# Shaping a minibinder against ArsC

The target, protein ArsC: MVKVLFLCVHNSARSQMAEAFCKKYGEGKFVAESAGLEPGKLNPYVVRAMAEVGIDISKNATKSVFDFHNEGRTYNVVVTVCSKEAAERCPIFPGAPITLHWPFDDPSSFKGTDEEIMQKVRSVRDAIEQKVMEFVSQWPRVSE

The starting minibinder, 81 residues long: GNNEESLSEEVRRRGFVLMFRVLRRYYEKGGDEALFENEEKIIREFKKMAKEEGLSDEEIKKLEEILKRMLEEFRRAYEAQ

Predicted starting complex, target first:
């Protein structure tokens, strides 16, 4: 099975969604995990948005990329999902033969009413879902 | 300070953020190979940043050992592919 690691800064939103979609669409072919540089609090808007598409991430831990390194974990593919603005704080995970960079907007930065924030989160969710579906379907061919 | 010989969680977290900041700068320019070709520079830059952030010499020495192990693990993973 292909081991995939999704990385963002806090592991509270984007990398969690990417992991969940990869588990769903990559079942039987992929083992997906996610981590962050500075583990944060799971984003409640993201939990709600994922529940709308039938995926419960409410009990997921936010995880440290340091702990993954210290535990000796290795991956075939590492995917960063940090926004371009957060590039300086985006973690690395050297040693994987394939490294991909899929920038997405950071849900923690969204402002507005509850519904306005949810609409922005759904947009990011759907973009991540589409990208993950393409990745799984095109494997072993990969593109940025 | 801390009478224990182990690092506190806060010191570890601060140290790792600094480590990854240095590692990322080299990794962006030359990937895995840049990390191995610049190990001494990476360690030196990390220690300077950690001192500027107020970490003690004892804390920095322990974090340096962790960074060295991380670099060795990165090398082994790269060589295994």
């Amino acid at each position: 099975m292909v081991k995939v690691l999704f990385l963002c800064v806090h592991n509270s939103a984007r990398s969690q969604m990417a992991e969940a979609f990869c588990k769903k669409y990559g079942e039987g072919k992929f083992v997906a995990e996610s981590a962050g540089l500075e583990p944060g609090k799971l984003n409640p808007y993201v939990v709600r948005a994922m529940a709308e598409v039938g995926i419960d991430i409410s009990k997921n831990a936010t995880k440290s990329v340091f702990d993954f390194h210290n535990e000796g974990r290795t991956y075939n593919v590492v995917v960063t999902v940090c926004s371009k603005e957060a590039a300086e704080r985006c973690p690395i995970f050297p040693g994987a033969p394939i490294t991909l960079h899929w920038p997405f907007d950071d849900p923690s930065s969204f402002k507005g009413t509850d519904e306005e924030i949810m609409q922005k989160v759904r947009s990011v969710r759907d973009a991540i879902e589409q990208k993950v579906m393409e990745f799984v379907s095109q494997w072993p061919r990969v593109s940025e | 300070g801390n009478n224990e010989e182990s690092l506190s969680e806060e010191v570890r977290r601060r140290g790792f953020v600094l480590m990854f900041r240095v590692l990322r700068r080299y990794y962006e320019k030359g990937g895995d190979e840049a990390l191995f070709e610049n190990e001494e520079k990476i360690i030196r830059e990390f220690k300077k940043m950690a001192k500027e952030e107020g970490l003690s010499d004892e804390e920095i020495k322990k974090l340096e050992e962790i960074l060295k192990r991380m670099l060795e693990e990165f090398r082994r993973a790269y060589e295994a592919q």

The site on ArsC is largely nonpolar. Binder helix 2 lies across target Leu37, Glu38, Val65 and Phe66 and the stretch from Ala87 to Pro94. Helix 3 meets the target loop at Pro94 and Gly95, while helix 4 rests on target Phe66, His69 and Pro94.

All structures here are predictions, and the binding outcomes are computed from them rather than measured. Each variant is made from the running best, initially the starting design, and compared with it.

## The loop around target Ile92

Variant 1 changes arginine 24 to lysine, tyrosine 27 to glutamate and aspartate 32 to phenylalanine. Arg24 and Asp32 hydrogen-bond to the target backbone at Ala87 and Gly95, respectively, and Tyr27 covers target Ile92 and Pro94. The model says these substitutions greatly weaken the interface. No reliable pose emerges, but placing a charge against nonpolar loop residues is a plausible cost.

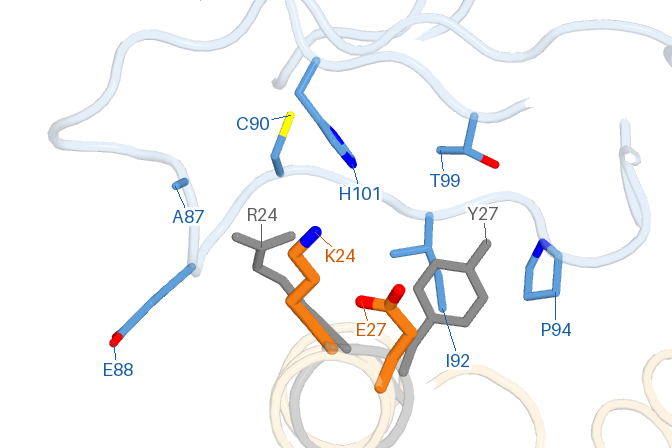
Arginine 24 to lysine and tyrosine 27 to glutamate near target Ala87, Ile92 and Pro94, with old side chains gray, new ones orange and target residues blue. The close-ups each come from a single predicted structure, whose polar contacts are dashed; some don't hold up in repeat predictions, and the text doesn't count them.

Variant 2 changes arginine 13 to lysine, phenylalanine 20 to glutamine, leucine 23 to serine and tyrosine 27 to arginine. Arg13 forms a salt bridge with target Glu38; the others meet target Ile92, Leu23 only lightly. With these in place, the binder is expected to bind far worse. Its placement is uncertain, perhaps because polar groups now face a hydrophobic patch.

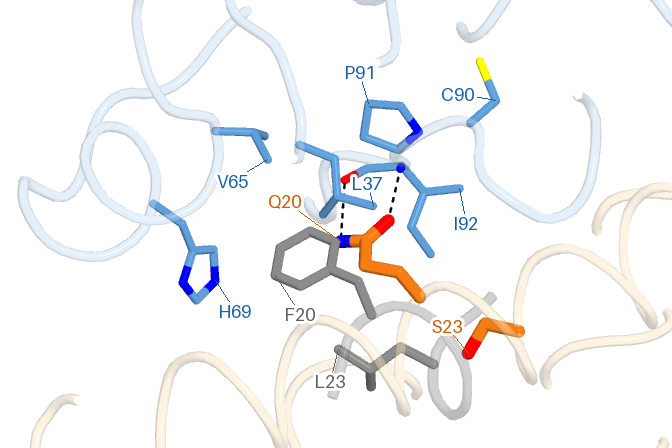
Phenylalanine 20 to glutamine and leucine 23 to serine, near target Leu37, Pro91 and Ile92.

Variant 3 changes leucine 23 to phenylalanine, arginine 24 to leucine, tyrosine 27 to leucine and aspartate 32 to isoleucine, all facing target Ala87 through Gly95. Predicted binding is much weaker, with no dependable pose. Hydrophobicity alone seems insufficient: leucine, for instance, cannot donate a side-chain hydrogen bond as Arg24 does.

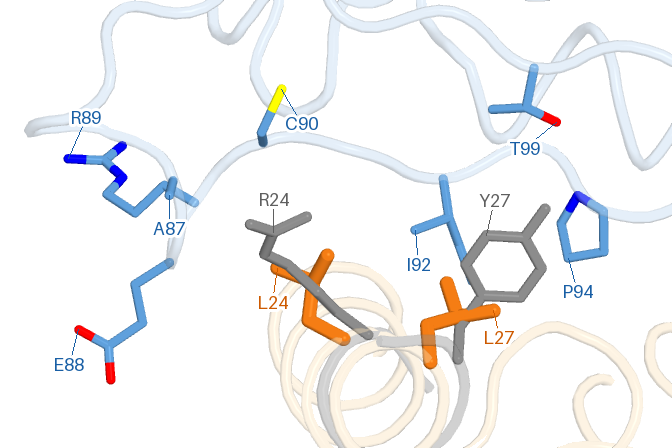
Arginine 24 to leucine and tyrosine 27 to leucine, overlaid on the earlier pose near target Ala87 and Ile92.

Variant 4 changes arginine 24 to lysine, aspartate 32 to glutamine, phenylalanine 74 to isoleucine and alanine 77 to tyrosine. On helix 4, Phe74 rests against target His69 and Pro94, and Ala77 grazes target Gly95. The model says the interface weakens. Without a trustworthy pose, the cause remains unresolved.

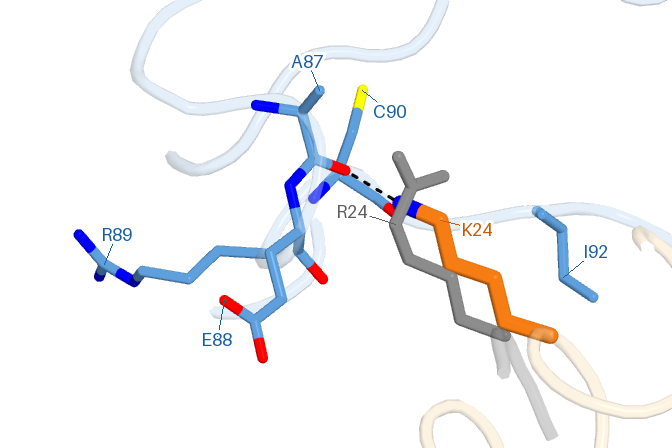
Arginine 24 to lysine, near target Ala87, Glu88 and Cys90.

Variant 5 changes leucine 23 to methionine, tyrosine 27 to serine, aspartate 32 to glutamate and alanine 77 to glycine, all bordering target Ile92 through Gly95. This binder is expected to bind far worse and cannot be placed reliably. Every large loss so far removes Tyr27, suggesting that its ring matters. The starting design remains the running best.

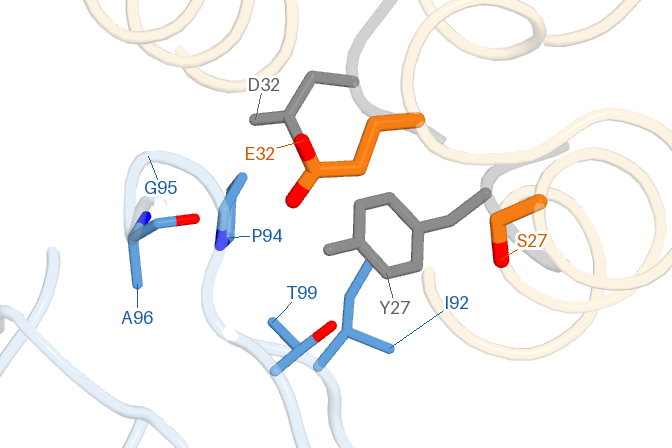
Aspartate 32 to glutamate and tyrosine 27 to serine, near target Ile92, Pro94 and Gly95.

## The surface from target Phe66 to Pro94

Variant 6 changes glutamate 9 to tyrosine, arginine 21 to tyrosine and alanine 77 to glycine. Neither Glu9 nor Arg21 has a steady target partner, and Ala77 only brushes target Gly95. Predicted binding is much stronger, and all three substitutions enter the running best.

Tyr9 lies against target Phe66 and hydrogen-bonds to Asp67, while Tyr21 meets target Leu37 and Arg89 and hydrogen-bonds to Glu38. The pose shifts, bringing binder Arg12 and Arg13 onto target Phe66 and drawing binder Tyr27 and Asp32 off target Pro94. The tyrosines probably widen the interface, each offering a ring and a hydroxyl, though their effects cannot be separated from that of Gly77.

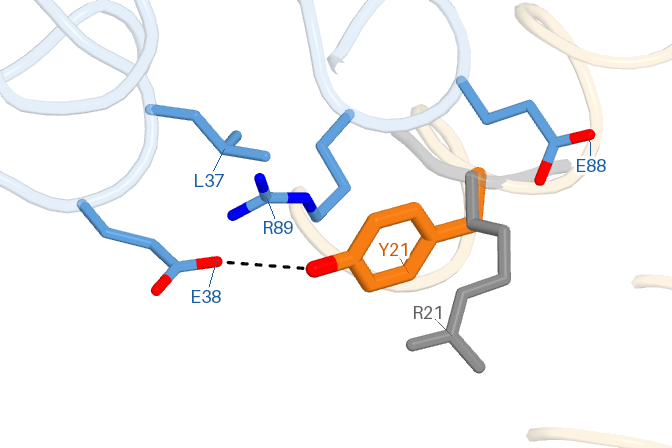
Arginine 21 to tyrosine, near target Leu37, Glu38 and Arg89.

Variant 7 changes phenylalanine 20 to glutamate, phenylalanine 74 to methionine, alanine 80 to arginine and glutamine 81 to isoleucine. Phe20 covers target Leu37, Pro91 and Ile92; Phe74 now covers target Ile92, Phe93 and Pro94; the other two adjoin target Pro97. The model says the interface weakens sharply and offers no firm pose. Burying a carboxylate at position 20 is a likely penalty.

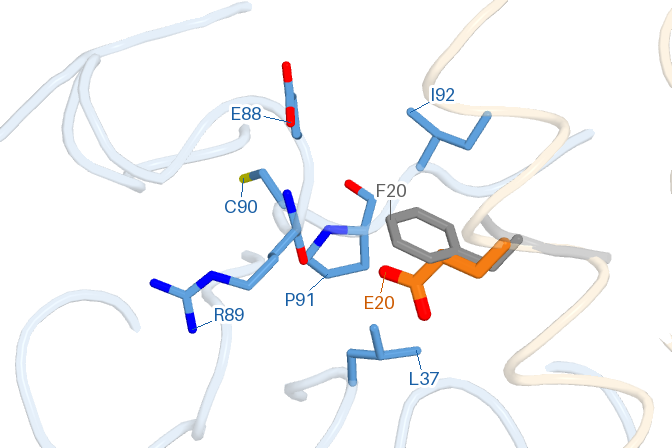
Phenylalanine 20 to glutamate, overlaid on the earlier pose near target Leu37, Pro91 and Ile92.

Variant 8 changes arginine 24 to methionine, glutamate 28 to arginine, glutamate 73 to arginine and phenylalanine 74 to isoleucine. Arg24 hydrogen-bonds to the target backbone at Ala87 and Cys90, Glu28 grazes target Ala87, and Glu73 hydrogen-bonds to target His69. With these substitutions, the binder is expected to bind far worse. The pose is unresolved, though lost hydrogen bonds may contribute.

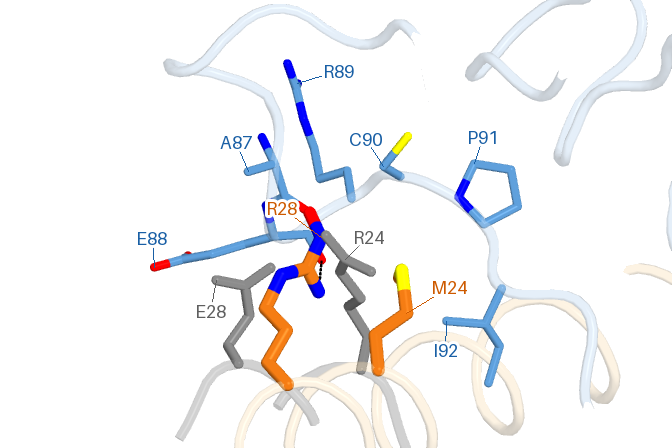
Arginine 24 to methionine and glutamate 28 to arginine, near target Ala87, Glu88 and Cys90.

Variant 9 changes tyrosine 9 to lysine, glutamate 28 to asparagine and phenylalanine 74 to glutamate, at contacts with target Phe66, Ala87 and Phe93, respectively. Computed binding is much weaker. Lys9 hardly reaches target Phe66 and Asp67. Glu74 gains a hydrogen bond to the backbone of target Gly95 but leaves Ile92 and Phe93. That bond apparently cannot repay the loss of two rings.

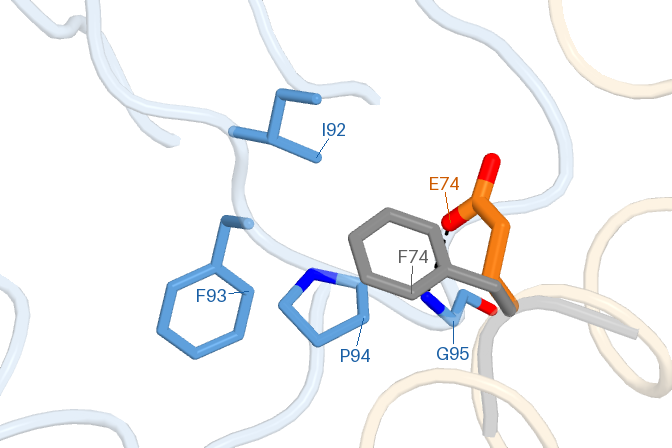
Phenylalanine 74 to glutamate, near target Ile92 through Gly95.

Variant 10 changes arginine 13 to tryptophan, phenylalanine 20 to tryptophan, glutamate 73 to leucine and phenylalanine 74 to valine. Arg13 leans on target Phe66, Glu73 on target His69, and both phenylalanines on target Ile92. The model says the interface is greatly weakened. No pose is convincing; enlarging one central side chain while shrinking another may spoil the fit.

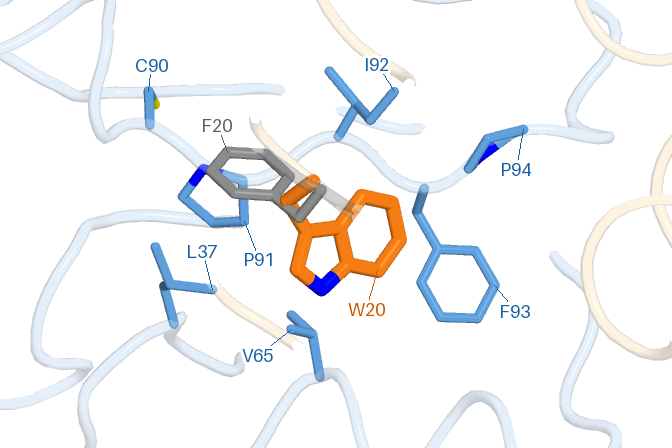
Phenylalanine 20 to tryptophan, near target Leu37, Pro91 and Ile92.

Variant 11 changes tyrosine 9 to lysine, phenylalanine 16 to tyrosine, phenylalanine 20 to methionine and glutamate 58 to lysine. Phe16 sits against target Val65, Phe66 and His69, whereas Glu58 has no steady target contact. This binder is expected to bind far worse. In a shifted pose, Met20 still fills its patch, but Lys9 disengages and Tyr16 retains only target Phe66. Binder Arg12 and Arg13 leave that ring, suggesting that this end of helix 2 loosens.

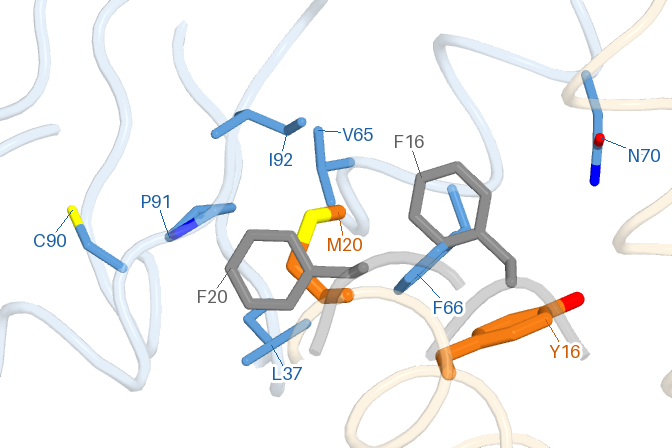
Phenylalanine 20 to methionine and phenylalanine 16 to tyrosine, near target Leu37, Val65 and Phe66.

Variant 12 changes glutamate 28 to tyrosine, phenylalanine 74 to tyrosine and alanine 80 to methionine. Phe74 nestles against the target loop, while Glu28 and Ala80 skim target Ala87 and Pro97. Predicted binding is much weaker. Tyr28 gains packing with target Ala87, Glu88 and His101, but binder positions 20 and 74 both lose target Ile92. The added hydroxyl at 74 may disturb this nonpolar cluster.

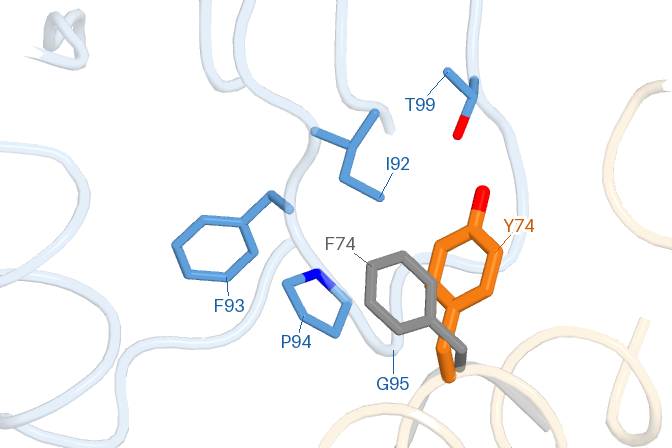
Phenylalanine 74 to tyrosine, near target Ile92, Phe93 and Pro94.

Variant 13 changes tyrosine 9 to lysine, phenylalanine 16 to threonine, phenylalanine 20 to valine and phenylalanine 74 to arginine. The first two rings touch target Phe66, and the others target Ile92. The model says the interface weakens greatly. No clear pose remains, probably because so much nonpolar surface is removed.

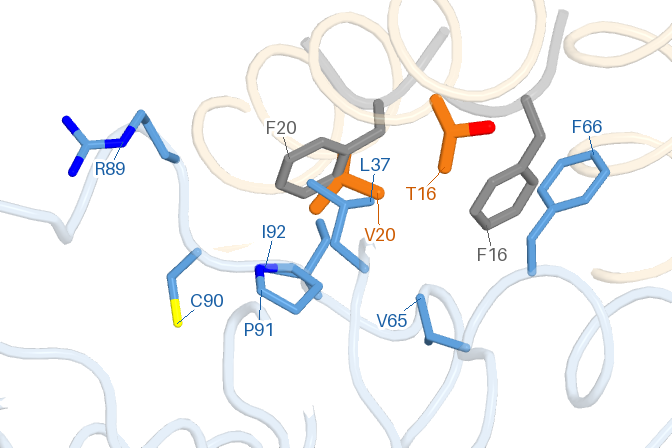
Phenylalanine 20 to valine and phenylalanine 16 to threonine, near target Leu37, Phe66 and Ile92.

Variant 14 changes glutamate 5 to lysine, phenylalanine 20 to leucine, arginine 24 to lysine and lysine 48 to arginine. Phe20 and Arg24 share target Ile92, while Glu5 and Lys48 lack steady target contacts. With these in place, the binder is expected to bind better, and it becomes the running best.

Lys24 preserves the hydrogen bonds to the target backbone at Ala87 and Cys90, as suits an ammonium group facing carbonyls. Leu20 keeps only target Pro91, and Tyr21 loses its bond to target Glu38, but Tyr27 now packs against and hydrogen-bonds to target His101. That new contact may explain the gain, though no single substitution can be credited.

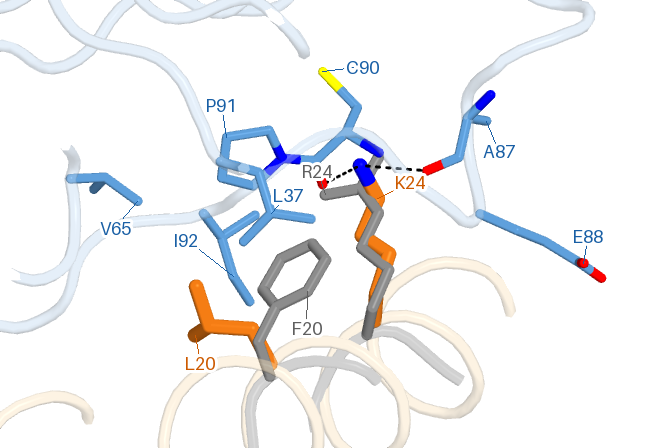
Arginine 24 to lysine and phenylalanine 20 to leucine, near target Ala87, Cys90 and Pro91.

## Around target His69 and Leu37

Variant 15 changes phenylalanine 16 to serine, tyrosine 27 to glutamine and glutamate 73 to glutamine. Phe16 and Glu73 both contact target His69, and Tyr27 spans target Ile92 and His101. Computed binding is much weaker, with placement uncertain. Removing rings from two separate patches is the likeliest cause.

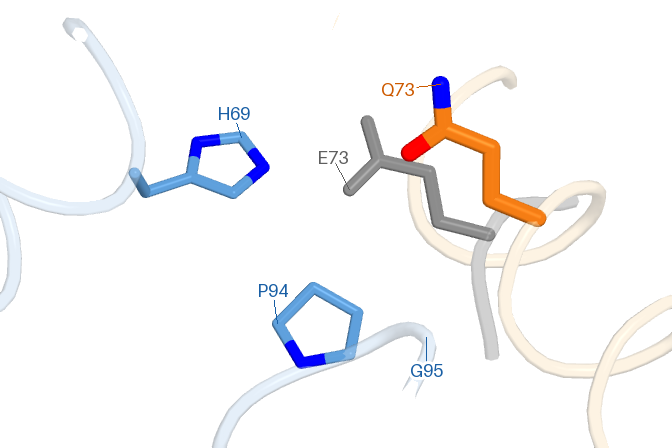
Glutamate 73 to glutamine, overlaid on the earlier pose near target His69, Pro94 and Gly95.

Variant 16 changes phenylalanine 16 to tryptophan, valine 17 to tryptophan and glycine 77 to methionine. Beside Phe16, Val17 touches target Leu37, while Gly77 skims target Gly95 through Pro97. The model says the interface weakens severely. All three residues grow, so crowding is plausible, but there is no reliable pose to confirm it.

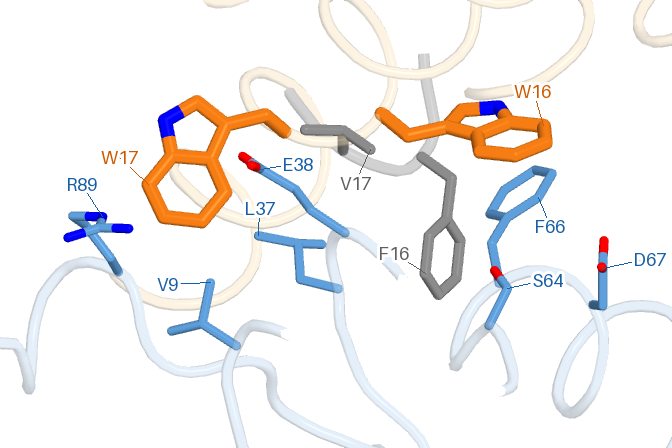
Phenylalanine 16 to tryptophan and valine 17 to tryptophan, near target Leu37, Glu38 and Phe66.

Variant 17 changes valine 17 to isoleucine, aspartate 32 to phenylalanine and methionine 70 to leucine. Val17 meets target Leu37, Met70 meets target Pro94, and Asp32 now has no steady target partner. Predicted binding is stronger, and all three substitutions join the running best.

Ile17 retains target Leu37, and binder Leu20 moves there from target Pro91. Phe32 reaches target Thr99, while Leu70 touches both target His69 and Pro94. Together they seem to extend the nonpolar packing without disturbing the central rings.

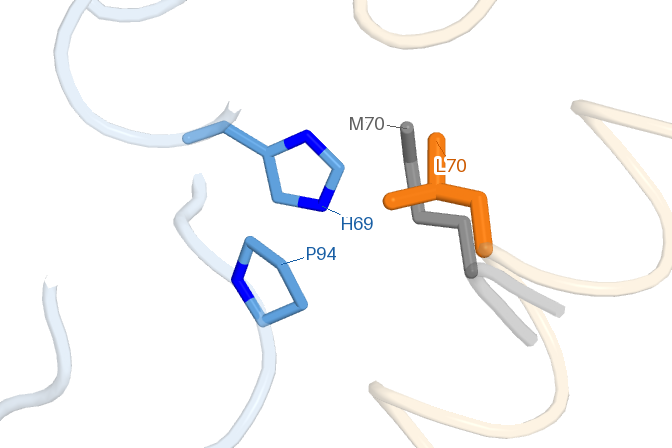
Methionine 70 to leucine, near target His69 and Pro94.

Variant 18 changes phenylalanine 16 to histidine, leucine 70 to serine and glutamate 73 to aspartate, all at contacts with target His69. With these in place, the binder is expected to bind far worse. Its pose is doubtful; smaller or more polar side chains probably leave that histidine poorly covered.

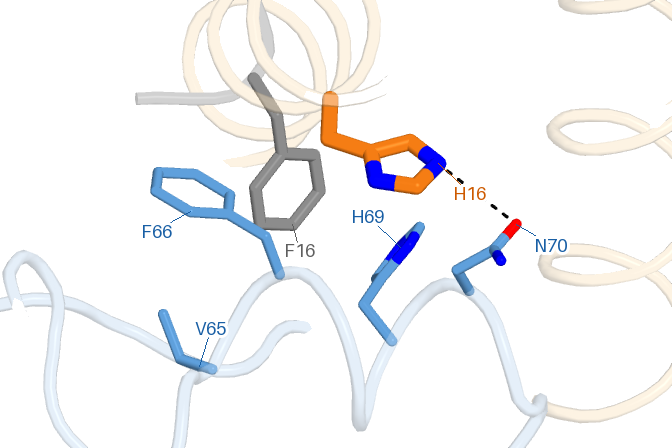
Phenylalanine 16 to histidine, near target Val65, Phe66 and His69.

Variant 19 changes phenylalanine 16 to arginine, leucine 23 to valine and leucine 70 to phenylalanine. Phe16 and Leu70 adjoin target His69, and Leu23 grazes target Ile92. Modelled binding is much weaker, without a dependable pose. A charge facing target Val65 and Phe66 may be costly.

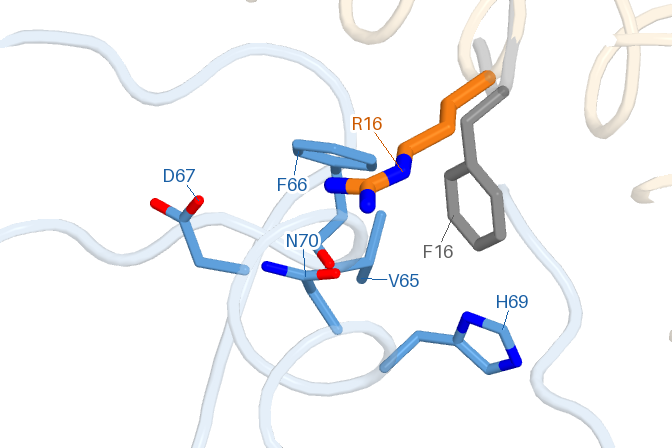
Phenylalanine 16 to arginine, overlaid on the earlier pose near target Val65, Phe66 and His69.

## The whole interface

The best design overall is variant 17, which also carries the substitutions of variants 6 and 14. Its interface is modelled with confidence, and its predicted binding is far stronger than that of the starting design.

Its sequence: GNNEKSLSYEVRRRGFILMLYVLKRYYEKGGFEALFENEEKIIREFKRMAKEEGLSDEEIKKLEEILKRLLEEFRRGYEAQ

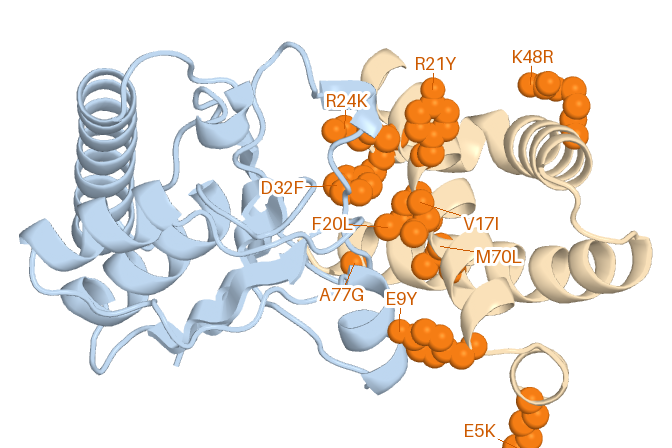
The final complex, with the target pale blue, the binder pale orange and side chains that differ from the start as orange spheres.

The predictions favor aromatic coverage of two target patches. Binder Tyr9 and Phe16, supported by Arg12 and Arg13, surround target Phe66. Binder Tyr27 and Phe74 hold the loop around target Ile92, with Tyr27 also reaching target His101. The favored polar contacts come from lysine or arginine at binder position 24, facing the target backbone, and glutamate at 73, facing target His69. Binder Ile17, Leu20, Phe32 and Leu70 complete the nonpolar packing.

Because substitutions always come in groups, these individual preferences remain inferences. The predictions disfavor replacing binder Phe16, Tyr27 or Phe74, even with a similar ring at 16 or 74. They also disfavor lysine at 9, polar residues or tryptophan at 20, and side chains at 24 that cannot donate a hydrogen bond. They favor keeping this core while adding contacts around its edge.